The target is a putative peptidoglycan binding domain-containing protein from Streptomycetaceae, and the sequence shown may be one domain of it. The site runs from a short helix (A117 to R119) along strands and a loop (G131 to H134) to L138, with Y149 and F154 alongside.

Target sequence: MTVRRSQGLRRASLSVVLLGAVCAGAGAAPDHRPSGLHGELVAAGLTTAGQLTVGGTPPSDLVGLWQSVLWADGYAAPSSVTCAYDEATAAATRIWQNNHQLSPDGIVGPATWGVAAERIAPAGRWMAYLGERHGLPLRLDGDGTYEVYDGGRFHRLRTDIVTLTHCR

The binder is a nanobody of 116 residues, with binding loops CDR1, CDR2 and CDR3.

Starting sequence: QVQLQESGGGLVQAGGSLRLSCAASGNTSRIALIGWYRQAPGKEREFVAGILYDFLMYADSVKGRFTISRDNAKNTVYLQMNSLKPEDTAVYYCAAILFPNRIKYWGQGTQVTVSS

A model of the two together, with the target as the first chain:
Amino acid sequence: MTVRRSQGLRRASLSVVLLGAVCAGAGAAPDHRPSGLHGELVAAGLTTAGQLTVGGTPPSDLVGLWQSVLWADGYAAPSSVTCAYDEATAAATRIWQNNHQLSPDGIVGPATWGVAAERIAPAGRWMAYLGERHGLPLRLDGDGTYEVYDGGRFHRLRTDIVTLTHCR
Amino acid sequence: QVQLQESGGGLVQAGGSLRLSCAASGNTSRIALIGWYRQAPGKEREFVAGILYDFLMYADSVKGRFTISRDNAKNTVYLQMNSLKPEDTAVYYCAAILFPNRIKYWGQGTQVTVSS
């Protein structure tokens, strides 16, 4: 996945804030759209995608998405997004899992996807994974299929083969 | 706490241009996604454009006509709106979503009216 850099607002290392927390300050309006509910819907879709394991998972765009999450959170370099679930991916996954209160088994199943999905926020018809270092633009089609931004456009995430240009 | 203040709205003829500004203040270091939504009368509030860390996002209906940018020295995000159409008429809201808990803050909105 290629990320275009723009000059941005600084990110801080601070503060856990609860979902649905009250907006405060001058000019703030109540948020009637539940961002937590949207994230839960995405989590359910990801948790049904199957397990990713070394030796048990053929290469696919879905593996590339997980590797992109590791990159977005600072656990892997962009060159590690290969769409192949290798030992390097499993090692980075174990560290990620440990830092997120999960069993560090290096297997991406429903629990691991569920925790990652808590970082997804809505942006209209788009969604965004909010990583510690980078973000990932995402989208759901009307039939519930995930799309990822690749090569300047969104295209369908395949769970069975590699189509992402970054992985080829 | 983040405060957002929009400016730059107004009345413009179809085909014209406007630039909206959103000044952010408070604890801005946690902002992960900042950008613009709009709400036309009788319609749901919809995403227009935003900045996700280093990635620029646009709704399909505005891509190619609107450009989002930011000035980090001023903590300000801009929406340059070109080739405006009557269907762009709406109240435009600045919004910011914070890392990691996705708390969203809204500005008060600025009216954009595009006459034919």

Numbering is sequential along each chain, with no antibody scheme. Structures and the effects of changes are all inferred by computation, not measured. Each mutant is made from and compared with the template, the best design so far.

The first mutant changes Y to F at position 53 in CDR2, where the tyrosine lies against the target's L130, H134 and G135 and hydrogen bonds to the G131 backbone. Is its predicted binding better, worse or the same?

Prediction: Far worse. The model cannot place the binder with confidence. Phenylalanine lacks only the hydroxyl, so the bond to G131 probably anchors this loop.

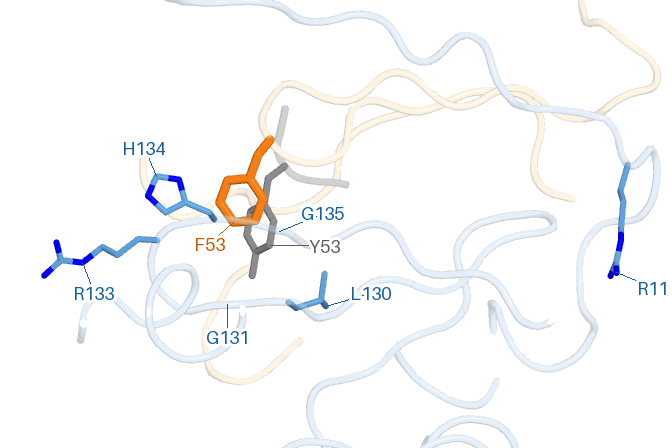
Y to F at position 53 near the target's L130, G131 and H134, with the old side chain gray, the new one orange and target residues blue. Dashes in these pictures mark polar contacts in a single prediction; the text follows the consensus of the predictions, so the two can differ.

L52, also in CDR2, rests on the target's A128 and G135. What is the computed verdict on L to F at position 52?

Prediction: Unfavorable, with weaker binding. The ring also reaches the target's A123 and L130, but the pose shifts, and the binder's A32 loses L130 as its R102 gains it. Extra bulk may disturb a close fit.

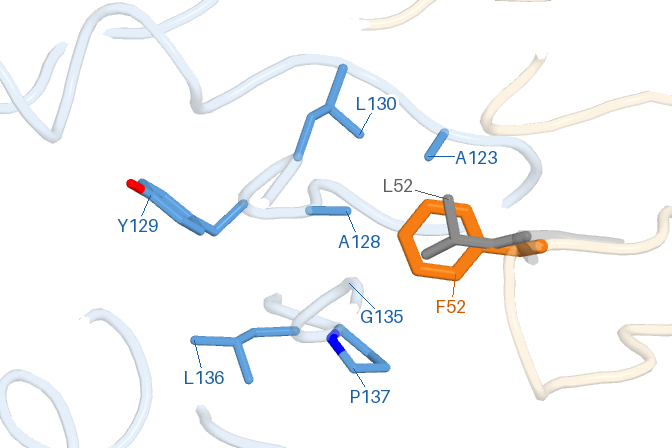
L to F at position 52, with the target's A123, A128, L130 and G135.

Take S to L at position 29 and L to W at position 33 in CDR1, with I to A at position 97 in CDR3. S29 has no steady partner, L33 meets the target's A123, and I97 its A121. Is predicted binding preserved, improved or reduced?

Prediction: Reduced. In a different pose, W33 covers the target's A123 and G124, while L29 and A97 make no lasting contact. Losing the hydrophobic contact with A121 may matter, but no change is tested alone.

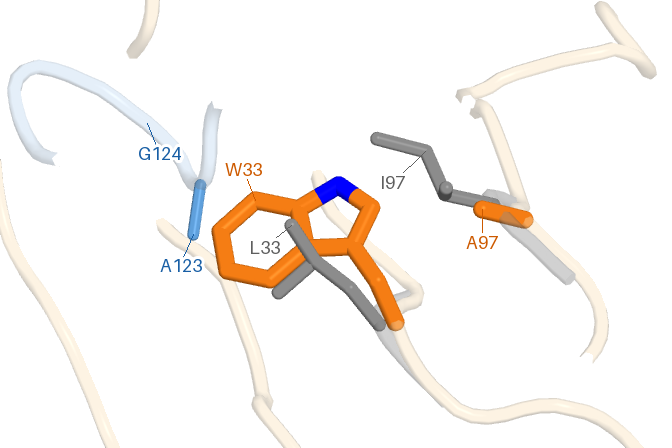
L to W at position 33 and I to A at position 97 by the target's A123 and G124, with the old binder laid onto the new pose.

Does L to V at position 52, shortening the side chain that meets the target's A128 and G135, cost any predicted binding?

Prediction: Yes, binding weakens. The binder sits differently, and valine keeps only A128. It is probably too short to span the surface that leucine covers.

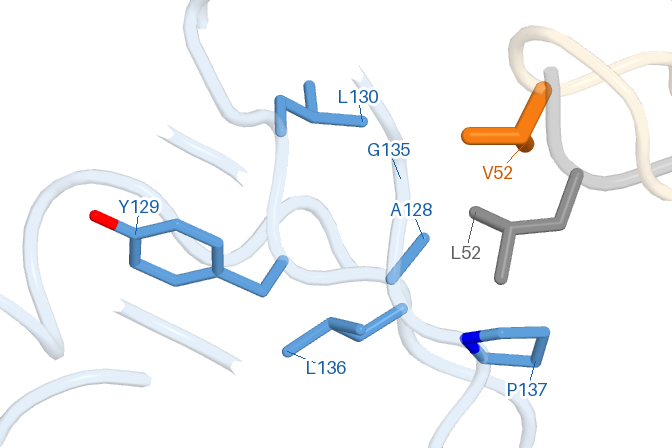
L to V at position 52, with the target's A128, L130 and G135.

With L to Y at position 52, a ring bearing a hydroxyl replaces the leucine over the target's A128 and G135. Is this mutant expected to be better, worse or the same?

Prediction: Far worse. No reliable binding arrangement emerges. Phenylalanine was already unfavorable, and a hydroxyl may add the cost of burying a polar group without a partner.

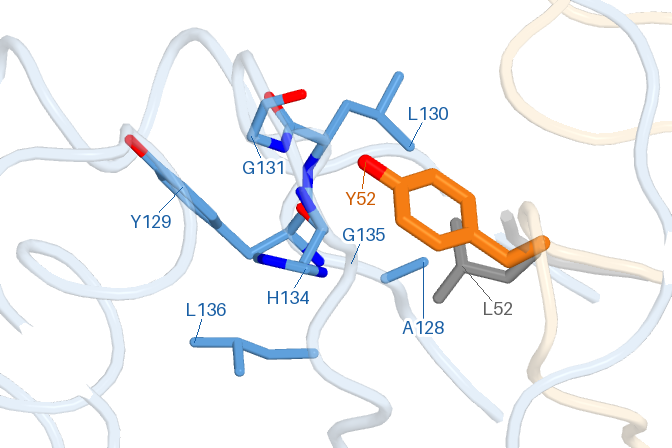
L to Y at position 52 near the target's A128, L130 and G135, with the mutant laid onto the template's pose.

What is the modelled verdict on L to M at position 52, which trades the branched side chain on the target's A128 and G135 for a flexible one?

Prediction: Unfavorable. In a different pose, methionine keeps both partners and adds the target's L130 and P137. Wider contact does not help, which suggests that leucine's shape matters as well as its hydrophobicity.

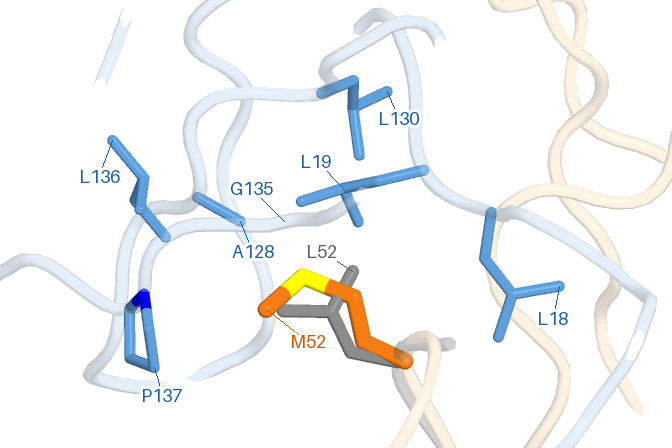
L to M at position 52 among the target's A128, L130, G135 and P137, with the old binder laid onto the new pose.

In CDR3, R102 hydrogen bonds to the backbone of the target's E118 and I120 and leans on E118 and A121. Is predicted binding preserved, improved or reduced by R to K at position 102?

Prediction: Improved, and this mutant becomes the template. The pose shifts, and lysine keeps the backbone bonds and the A121 contact but stops packing against E118. Its compact charged tip may suit the backbone oxygens, though the contacts do not explain the gain.

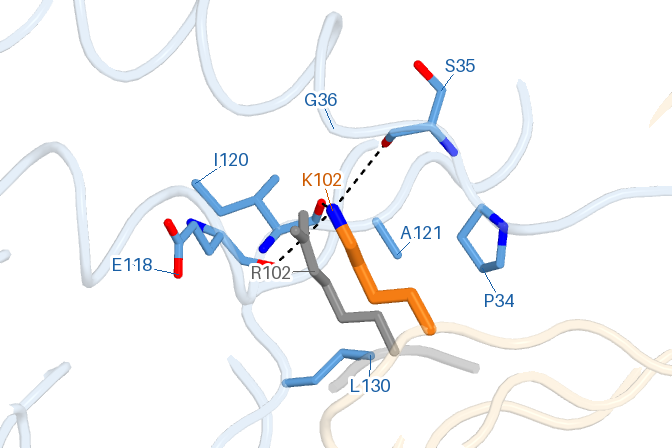
R to K at position 102, with the target's E118, I120 and A121.

Now combine Y to V at position 58, F to E at position 99 and P to W at position 100. Y58 in CDR2 grazes the target's W126. In CDR3, F99 lies across the target's R119, L130, G131 and E132, and P100 meets R119. Does this cost any predicted binding?

Prediction: Yes, a great deal. The model finds no dependable pose. E99 could repel the target's E132, and losing proline could loosen CDR3, but the effects cannot be separated.

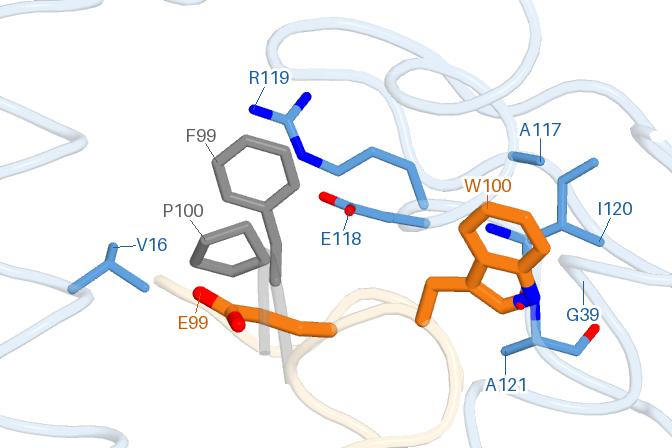
P to W at position 100 and F to E at position 99 near the target's E118 and R119, with the mutant laid onto the template's pose.

Another mutant joins L to M at position 52, F to Y at position 99 and I to Y at position 103. L52 now touches the target's A128, G135 and P137, F99 spans its R119 and L130 to E132, and I103 in CDR3 has no steady partner. Is predicted binding better, worse or the same?

Prediction: Worse. As the pose shifts, M52 loses G135 and Y99 loses R119, while Y103 finds the target's H32 and Y53 picks up L130. Methionine was unfavorable alone and may contribute again, so the new tyrosines cannot be judged.

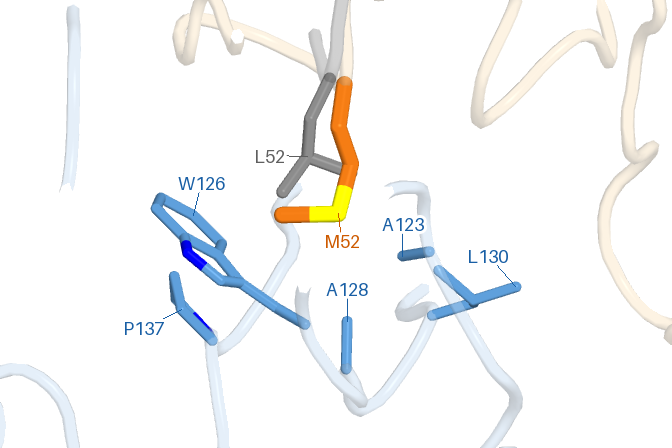
L to M at position 52 by the target's A128 and P137, with the old binder laid onto the new pose.

Consider A to G at position 32, L to T at position 56 and F to R at position 99. A32 in CDR1 contacts the target's L130, L56 in CDR2 skims its W126, and F99 covers its R119 and L130 to E132. What is the computed verdict?

Prediction: Favorable, with stronger binding, and all three changes enter the template. In a shifted pose, R99 forms a salt bridge with the target's E132, while G32 only brushes L130 and T56 the target's A12. The charge pairing is a plausible cause, but it is not isolated.

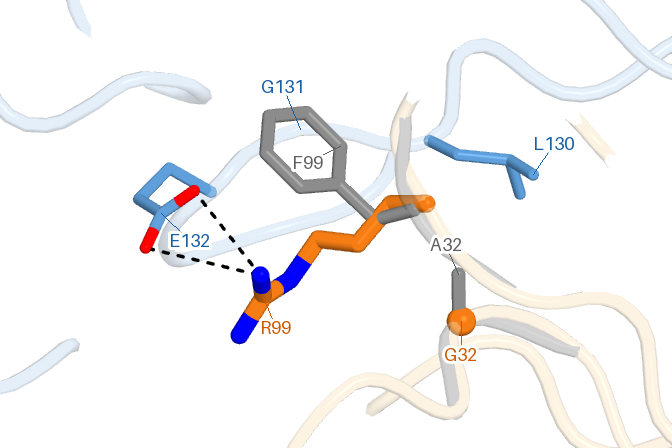
F to R at position 99 and A to G at position 32 by the target's L130, G131 and E132, with the old binder laid onto the new pose.

In CDR2, L52 now lines the target's A128 and G135 to P137, Y53 bonds to its G131 backbone and rests on R133 to G135, and D54 grazes its A12. Is predicted binding preserved, improved or reduced by L to I at position 52, Y to F at position 53 and D to S at position 54 together?

Prediction: Sharply reduced. The pose shifts and S54 has no stable partner. I52 and F53 keep their packing partners, but the G131 bond is gone. That loss is the likeliest cause, since F53 alone was also very unfavorable.

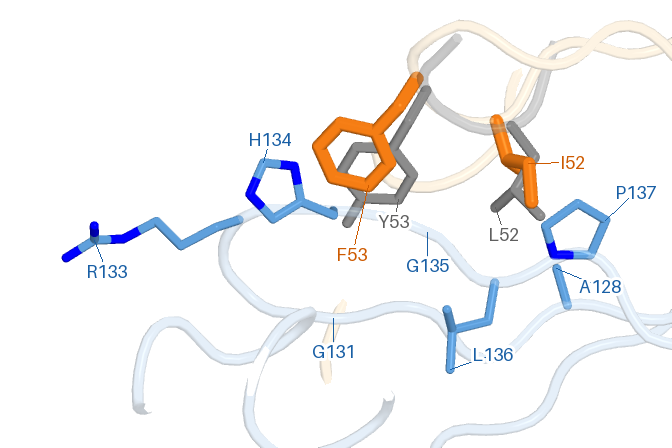
Y to F at position 53 and L to I at position 52 near the target's G131, H134 and P137, with the old binder laid onto the new pose.

Does Y to L at position 53, replacing the residue that bonds to the target's G131 and lies along R133 to G135, cost any predicted binding?

Prediction: Yes, heavily. Leucine makes only slight contact with G135. The pose shifts, R99 loses its packing against E132, and new contacts of F55 with the target's F154 and of I97 and R99 with L130 do not compensate. This position appears to need tyrosine's reach and hydroxyl.

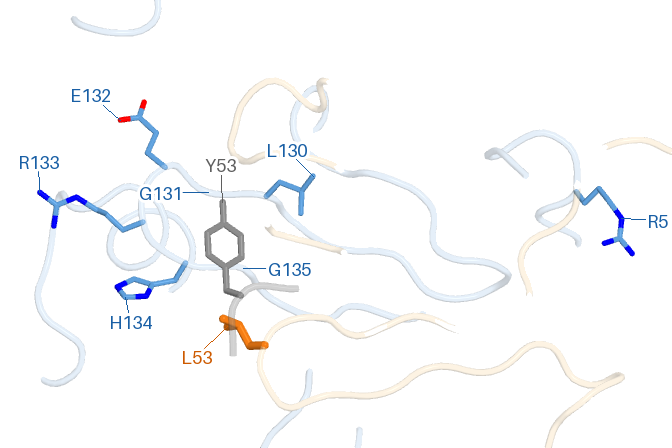
Y to L at position 53, with the target's G131, R133, H134 and G135.

L33 is now only lightly in touch with the target's P122, A123 and L130. With L to H at position 33, is predicted binding better, worse or the same?

Prediction: About the same, so the template stays. Histidine settles against A123 and the pose shifts. Framework residue F47 trades the target's A123 for R125, Y53 gains L130, L52 loses G135 and I97 loses A121. These gains and losses may cancel.

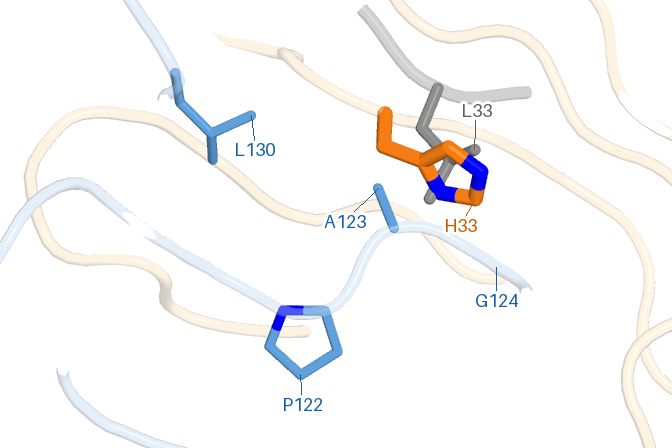
L to H at position 33, with the target's P122, A123 and L130.

F55 in CDR2 sits against the target's P137 and Y149. What is the modelled verdict on F to M at position 55?

Prediction: Strongly unfavorable. In a shifted pose, methionine keeps P137 and meets the target's V17 and G135 but loses Y149, while Y53 gains L130. A flat ring probably fits against proline and tyrosine better than a flexible chain does.

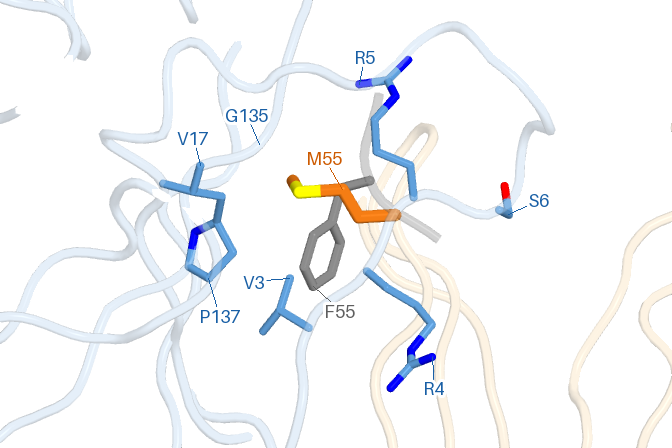
F to M at position 55, with the target's V17, G135 and P137.

Is predicted binding preserved, improved or reduced by D to E at position 54, where aspartate just skims the target's A12?

Prediction: Preserved, and the template keeps aspartate. E54 hydrogen bonds through its backbone to the target's S6. That residue lies outside the main site, and the contact seems to add little.

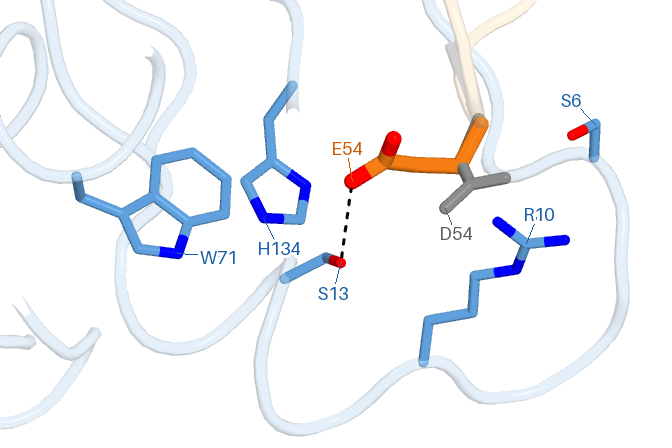
D to E at position 54 near the target's S6, with the old binder laid onto the new pose.

M57 in CDR2 rests on the target's W126. Does M to Y at position 57 cost any predicted binding?

Prediction: No, it gains binding and becomes the template. Tyrosine contacts the target's A123, W126 and P137 and hydrogen bonds to the M127 backbone, while a shift in pose brings L33 against A123. The ring probably fills this space as the hydroxyl secures it to the strand.

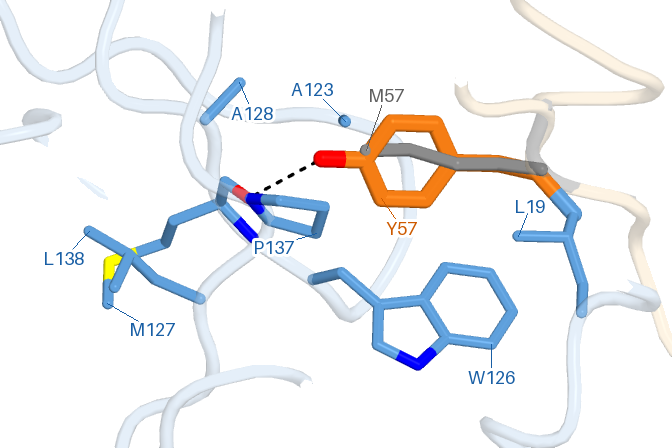
M to Y at position 57 among the target's A123, W126, M127 and P137, with the old binder laid onto the new pose.

With Y to L at position 57, leucine replaces the ring that meets the target's A123, W126 and P137 and bonds to M127. Is predicted binding better, worse or the same?

Prediction: Worse. Leucine keeps W126 and touches the target's V3, but loses its other partners. As the pose shifts, L33 leaves A123 and the binder's K63 meets the target's M1. Like methionine, leucine lacks the ring and hydroxyl that seem to help here.

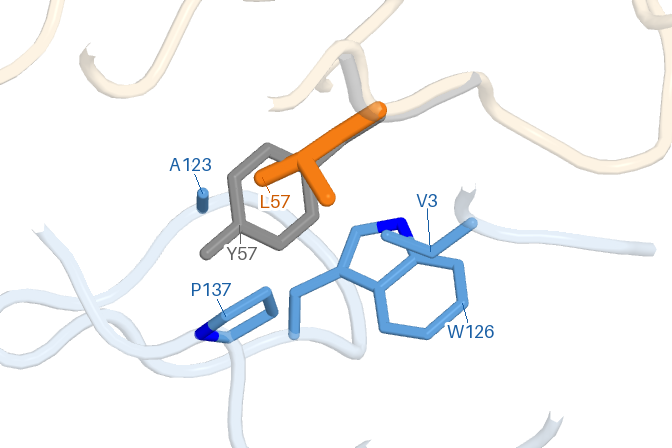
Y to L at position 57, with the target's V3, A123, W126 and P137.

The best design overall is the last template, carrying G32, T56, Y57, R99 and K102. It is predicted to bind far better than the starting nanobody, and its modelled interface is confident.

Final sequence: QVQLQESGGGLVQAGGSLRLSCAASGNTSRIGLIGWYRQAPGKEREFVAGILYDFTYYADSVKGRFTISRDNAKNTVYLQMNSLKPEDTAVYYCAAILRPNKIKYWGQGTQVTVSS

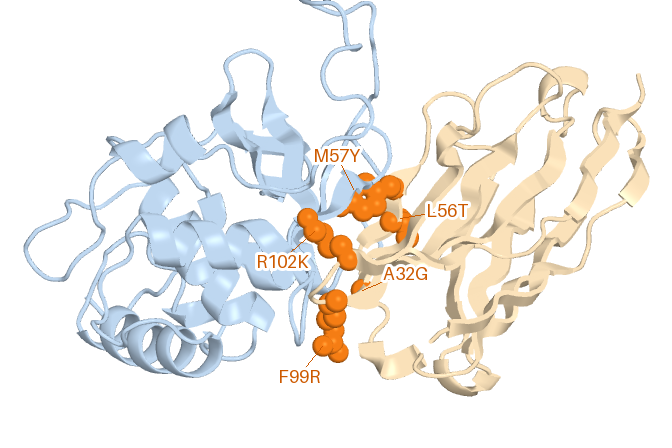
The final complex, with the target pale blue, the binder pale orange and side chains that differ from the start as orange spheres.

For this target, the predictions favor a CDR2 that combines close hydrophobic fit with hydrogen bonds to the target's backbone. They favor tyrosines at binder positions 53 and 57, bonding to the target's G131 and M127. Between them, they favor leucine at 52, over the target's A128 and G135 to P137, and phenylalanine at 55, against its P137, Y149 and F154.

In CDR3, they favor lysine at 102, beside the target's E118 and I120 backbone, and probably arginine at 99, facing its E132, though that change came with others. The binder's I97, P100 and F47 supply further contact with the target's A121, R119 and A123 but were never changed alone. Positions 33 and 54 tolerate histidine and glutamate, respectively.

The predictions argue against removing the hydroxyl at 53, putting aliphatic side chains at 53, 55 or 57, resizing or reshaping the leucine at 52, and assuming that wider contact means a better design.